Side-chain swaps in a minibinder against a bacterial ArsR family transcriptional regulator

The target was a bacterial transcriptional regulator of the ArsR family: MLPYKELANLDKIVHEPARLSILTALSACTLAEFLFLQELTGLTKGNLSSHLSKLEKANLIVIDKHFVRKKIPQTTIRITSEGKAAVDQHWKQLLSIHQSIRHHGANNENRSAPNPLSINQALT

The starting design was a minibinder of 72 residues: MAEMIRHILKMAVKNPEDDEPELARILKEAYKIYDELLKKGKLDMVIVIEVAINLFGGNPEKGLEILKRVRQ

In silico complex, binder last:
Amino acid sequence: MLPYKELANLDKIVHEPARLSILTALSACTLAEFLFLQELTGLTKGNLSSHLSKLEKANLIVIDKHFVRKKIPQTTIRITSEGKAAVDQHWKQLLSIHQSIRHHGANNENRSAPNPLSINQALT
Amino acid sequence: MAEMIRHILKMAVKNPEDDEPELARILKEAYKIYDELLKKGKLDMVIVIEVAINLFGGNPEKGLEILKRVRQ
Repeated sequence: MLPYKELANLDKIVHEPARLSILTALSACTLAEFLFLQELTGLTKGNLSSHLSKLEKANLIVIDKHFVRKKIPQTTIRITSEGKAAVDQHWKQLLSIHQSIRHHGANNENRSAPNPLSINQALT
Repeated sequence: MAEMIRHILKMAVKNPEDDEPELARILKEAYKIYDELLKKGKLDMVIVIEVAINLFGGNPEKGLEILKRVRQ
């Protein structure tokens, strides 16, 4: 059983699977090119652009667009300090939630495999 | 989530920070163990989250240690 109040307190902007992937990767490497994030997430250009716009509007990332000699657009993405704090808090909240699930699961012993719902929730 | 962390680790190993060779070494070893454990179905979500917090949150040696313990 998932803890309802802790789930309700998750930041909806950060919890979305694609945006969480983007923020987590940027916490690890600070700066990324658009194509790096596209390869990481598997998203179309349009879907990735939409997610990046939402993160930028929330002040979690900075998007920097330039042209190299008018021929090659270059888009780089950097996480802000607010973004680092938000994703760190989000991972800690997820840890607390999943420790509660593990505790309940051990008491009930009614699962035969890892919880697919948690995996799907993280991937979708 | 477990596959997301695998991809992030893979990309971090492919793009190491030039001034952090010890981190690069740790992340490379962590990726090998993580990928192995994921394929064997030995990673539950608590383990995945603890590894992510430590590997990406400034305590990479602890993240690697967790993976080594799960592999045993």

The site was largely helical and drew on two stretches of the target. One, from Leu20 to Leu40, met much of the binder's first helix. The other, from Trp91 to Arg102, mainly faced its third helix, although both binder helices reached target Trp91. All structures and binding effects described here were computed, and only experiments could confirm them.

Design 1. The swap Ile8Glu, in the binder's first helix, was predicted to be harmful. Isoleucine had rested against target Thr24 and Ala25, whereas the glutamate variant could not be placed reliably. These small, uncharged neighbours probably offered little compensation for burying a carboxylate. The starting design remained the current lead.

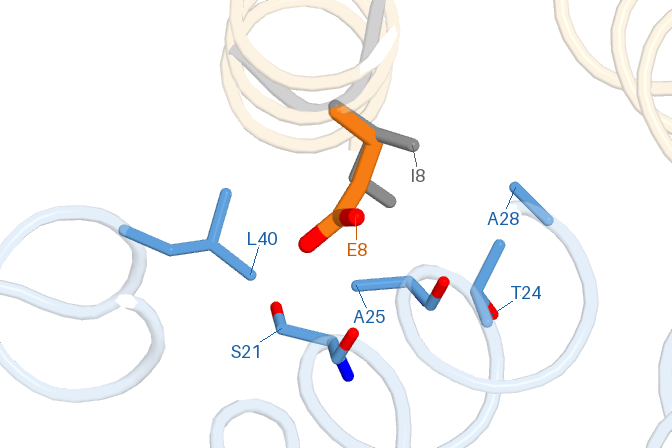
Ile8Glu overlaid on the earlier pose near target Thr24 and Ala25, with the old side chain gray, the new one orange and target residues blue. The close-ups each come from a single predicted structure, whose polar contacts are dashed; a bond that most other predictions lack is treated as absent in the text.

Design 2. Together, Met11Leu in the first helix and Glu17Val in the following loop left the score about level. Met11 had lain against target Phe36 and Glu39, while leucine met Leu40 instead. Binder Glu17 had grazed target Cys29, and valine grazed both Ala28 and Cys29. The separate effects could not be resolved, and neither swap was kept.

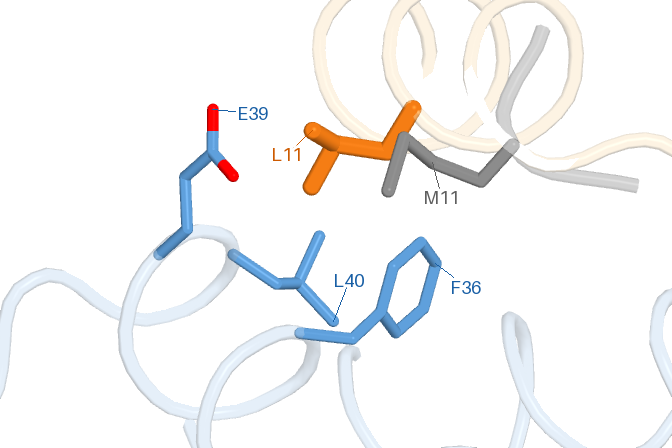
Met11Leu beside target Phe36, Glu39 and Leu40.

Design 3. Glu17Asp was predicted to be harmless, though no improvement. The shorter acid gave up a glancing contact with target Cys29, which suggested that this contact contributed little. The current lead was unchanged.

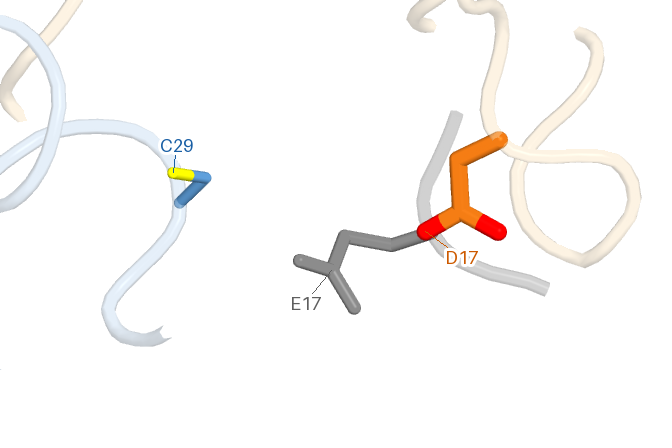
Glu17Asp near target Cys29.

Design 4. With His7Tyr in the first helix, the design was less likely to bind, by the model. Histidine had leaned on target Leu40, and no dependable binding arrangement emerged with tyrosine. The larger ring may have fitted poorly, so histidine stayed.

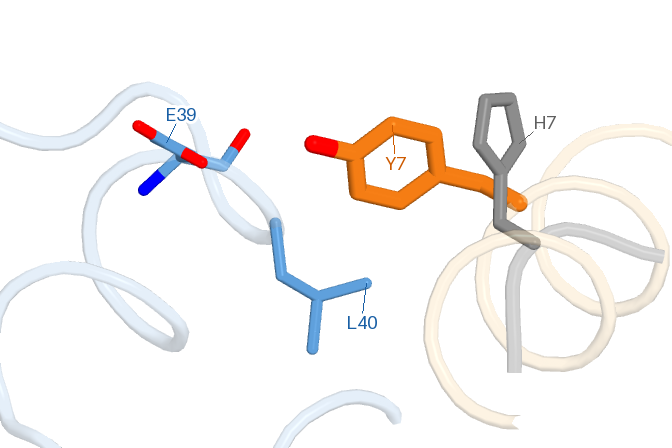
His7Tyr beside target Glu39 and Leu40.

Design 5. Ile8Gln was inferior by the score and was dropped. As with glutamate, the packing against target Thr24 and Ala25 gave way to an uncertain placement. Since glutamine is neutral, charge alone could not account for both results. More probably, the position needed a nonpolar side chain shaped like isoleucine.

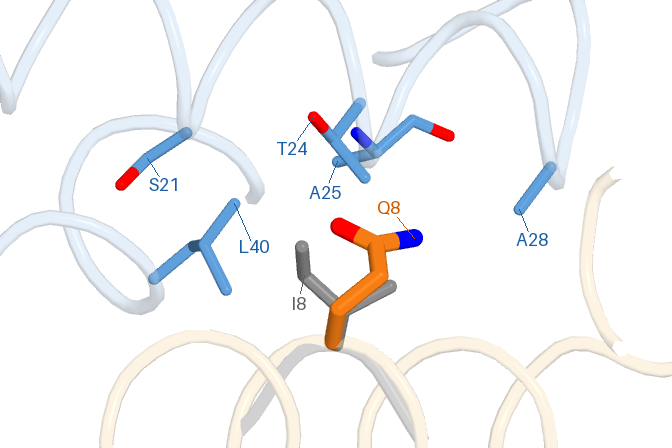
Ile8Gln overlaid on the earlier pose, with target Ser21, Thr24 and Ala25.

Design 6. The pair Ile5Val and Leu23Arg, in the first and second helices respectively, was predicted to be helpful. Ile5 had pressed against target Trp91, which the smaller valine only brushed. Leu23 had made no lasting contact, whereas arginine just reached target Ser27 and Ala28. A long polar side chain may have suited this rim, or valine may have eased crowding, but neither swap was tested alone. Both entered the current lead.

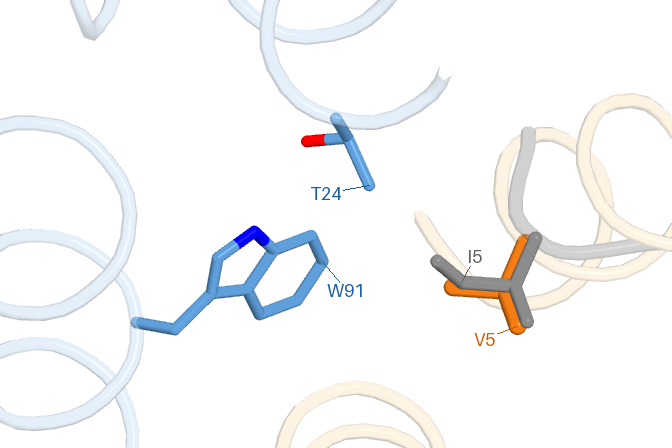
Ile5Val beside target Thr24 and Trp91.

Design 7. Asp18Leu, in the loop after the first helix, was far superior by the score. Aspartate had lacked a steady partner, while leucine settled against target Phe36. Binder Met11 also gained a contact with target Leu40. Covering an aromatic ring with an aliphatic side chain shields both from water, which plausibly explained the large gain. This design became the current lead.

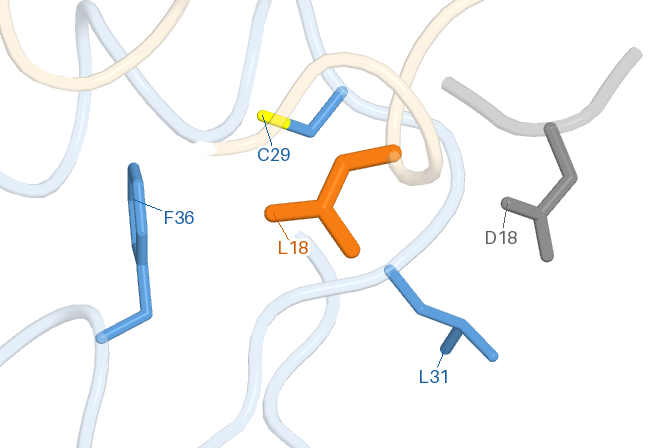
Asp18Leu near target Cys29, Leu31 and Phe36, with the old binder overlaid on the new pose.

Design 8. By the model, Met11Val made binding less likely, and it was set aside. Valine touched the same target residues as methionine, namely Phe36, Glu39 and Leu40, so the contacts did not explain the decline. A short, beta-branched side chain may have filled the space less well or sat less comfortably in the helix.

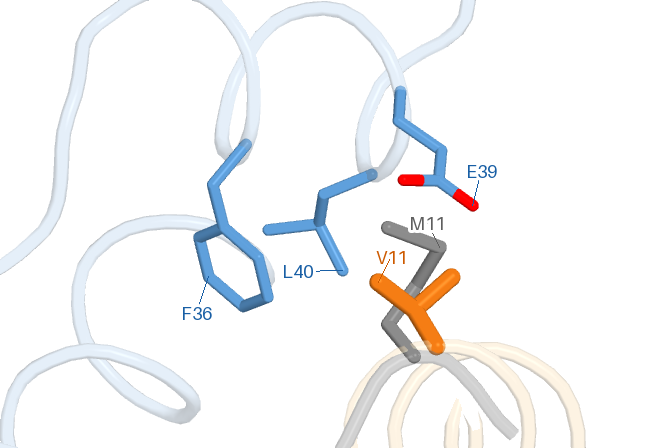
Met11Val beside target Phe36, Glu39 and Leu40.

Design 9. In the third helix, Ala52Gln was predicted to be very harmful. The alanine methyl group had sat directly against target Trp91, and the glutamine variant had no convincing position on the target. There was probably too little room for a longer, polar side chain. Alanine was retained.

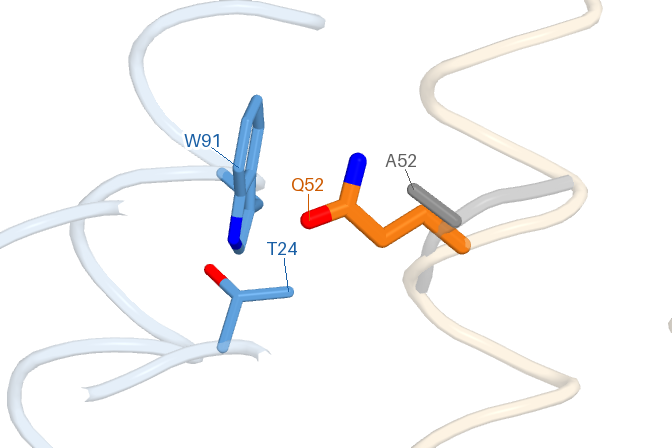
Ala52Gln near target Thr24 and Trp91.

Design 10. Ile49Val, also in the third helix, was far inferior by the score. Isoleucine had spanned target Trp91, Leu94, Leu95 and His98. Valine kept the others but fell short of His98, and binder Ile8 lost a contact with target Ser21. Removing a single methylene group thus appeared to loosen the fit beyond its own neighbourhood. The swap was discarded.

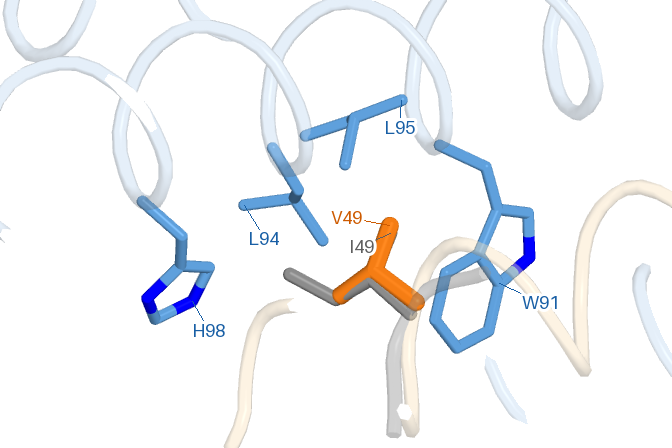
Ile49Val among target Trp91, Leu94, Leu95 and His98.

Design 11. The swap Ile47Trp left the design much less likely to bind, by the model. Ile47 had only skimmed target Arg102, yet the variant could not be positioned with confidence. So faint a contact did not explain the result, although a bulky ring might have disturbed the packing of the binder's own third helix. The current lead stood.

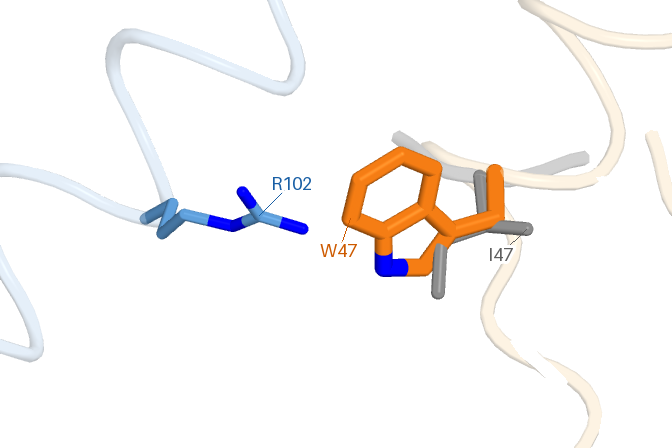
Ile47Trp overlaid on the earlier pose, near target Arg102.

Design 12. Met11Glu was predicted to be strongly harmful and was rejected. Glutamate held on to target Phe36 but lost Glu39 and Leu40, and the salt bridge between binder Lys14 and target Glu39 disappeared. Repulsion between neighbouring acids, added to lost packing, could explain why glutamate fared worse here than valine.

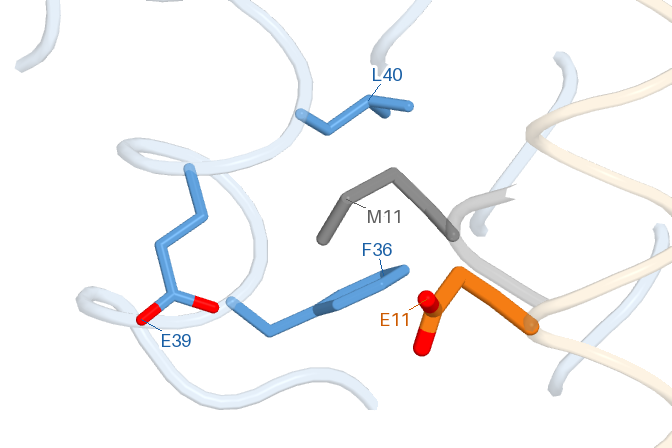
Met11Glu beside target Phe36, Glu39 and Leu40.

Design 13. Ala12Leu, in the first helix, was superior by the score. Alanine had made no consistent contact, while leucine extended to target Cys29. It probably enlarged the nonpolar patch formed by binder Met11 and Leu18. The swap joined the current lead.

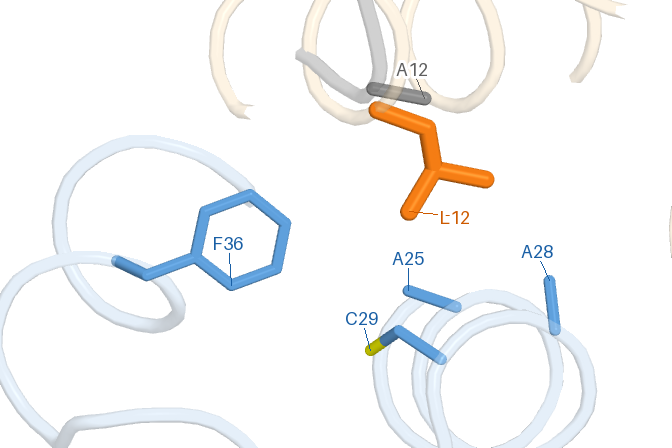
Ala12Leu near target Ala25, Ala28, Cys29 and Phe36.

Design 14. Binding became much less likely with Ile49Trp, by the model. Like valine, tryptophan kept target Trp91, Leu94 and Leu95 but lost His98. Binder Leu18 gained a backbone-to-backbone hydrogen bond with target Thr30, while binder Met1 and Leu12 parted from target Leu94 and Cys29, respectively. The large ring seemed to shift the binder. With both a smaller and a larger residue disfavored, a close match of shape appeared to matter, and isoleucine stayed.

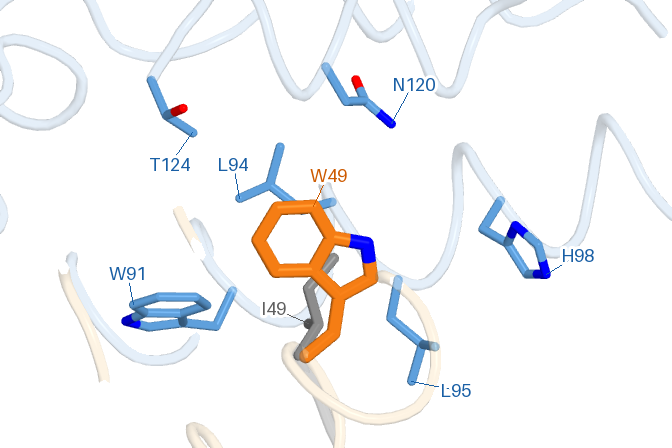
Ile49Trp among target Trp91, Leu94, Leu95 and His98.

Design 15. Val46Glu, in the third helix, was predicted to be harmless but brought no clear gain. Valine had nestled against target His98, Gln99 and Arg102. Glutamate instead lay along Leu95 and Gln99, hydrogen-bonded to Gln99 and formed a salt bridge with Arg102. These polar bonds may only have repaid the altered packing and the cost of removing water from a charge. The swap was not carried forward.

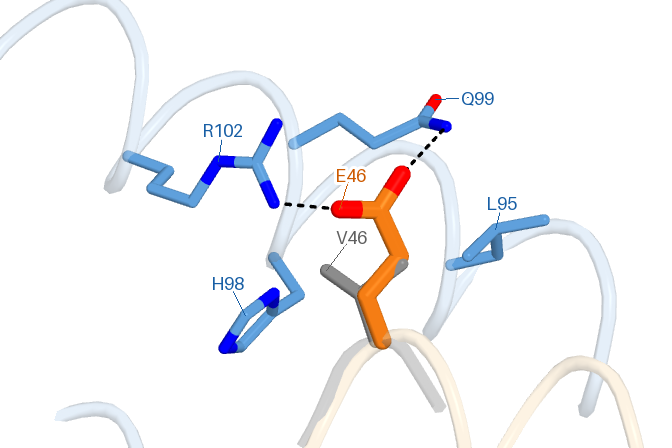
Val46Glu with target Leu95, His98, Gln99 and Arg102.

Design 16. Ile53Leu, further along the same helix, was about equal to the current lead by the score. Leucine preserved contacts with target Trp91 and Lys92 but let go of Leu95, while binder Met4 exchanged target Pro17 for Trp91. The rearrangements seemed to balance, and isoleucine was kept.

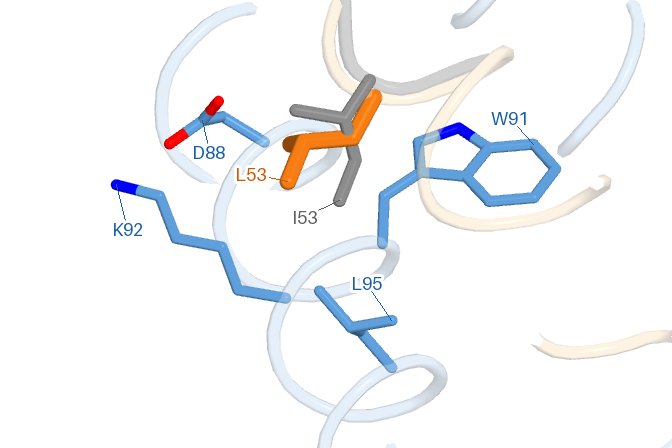
Ile53Leu with target Asp88, Trp91, Lys92 and Leu95.

The best design overall was design 13, which carried Ile5Val, Ala12Leu, Asp18Leu and Leu23Arg. It was far superior to the starting design by the score, and its interface was predicted with confidence.

Its sequence was: MAEMVRHILKMLVKNPELDEPERARILKEAYKIYDELLKKGKLDMVIVIEVAINLFGGNPEKGLEILKRVRQ

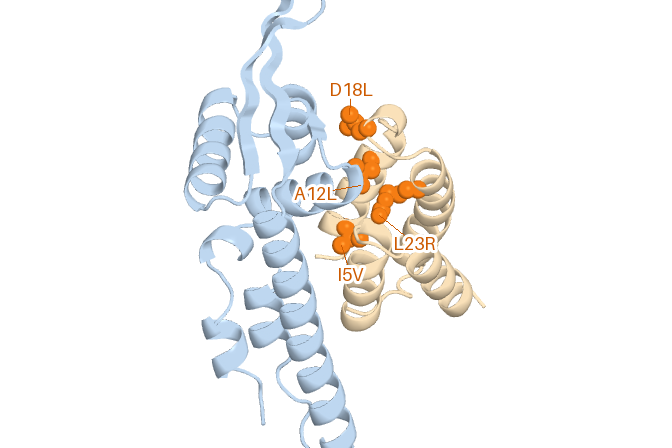
The final complex, with the target pale blue, the binder pale orange and the side chains that differ from the start as orange spheres.

The predictions favored a closely fitted, mostly nonpolar surface against both stretches of this target. On the binder's third helix, this meant isoleucine at 49 to span target Trp91, Leu94, Leu95 and His98, and a small alanine at 52 against Trp91. Position 53 accepted isoleucine or leucine, and position 46 accepted valine or a glutamate paired with target Arg102. On the first helix, the preferred residues were histidine at 7 beside target Leu40, isoleucine at 8 over Thr24 and Ala25, and methionine at 11 across Phe36, Glu39 and Leu40. Salt bridges from binder Lys14 and Asp44 to target Glu39 and Arg102 bordered the modelled interface, though neither binder position was varied.

The clearest predicted gains came from leucines at binder positions 18 and 12, which extended nonpolar contact over target Phe36 and Cys29. The predictions argued against polar residues at 8, valine or especially glutamate at 11, tyrosine at 7, tryptophan at 47, glutamine at 52, and either shrinking or greatly enlarging the side chain at 49.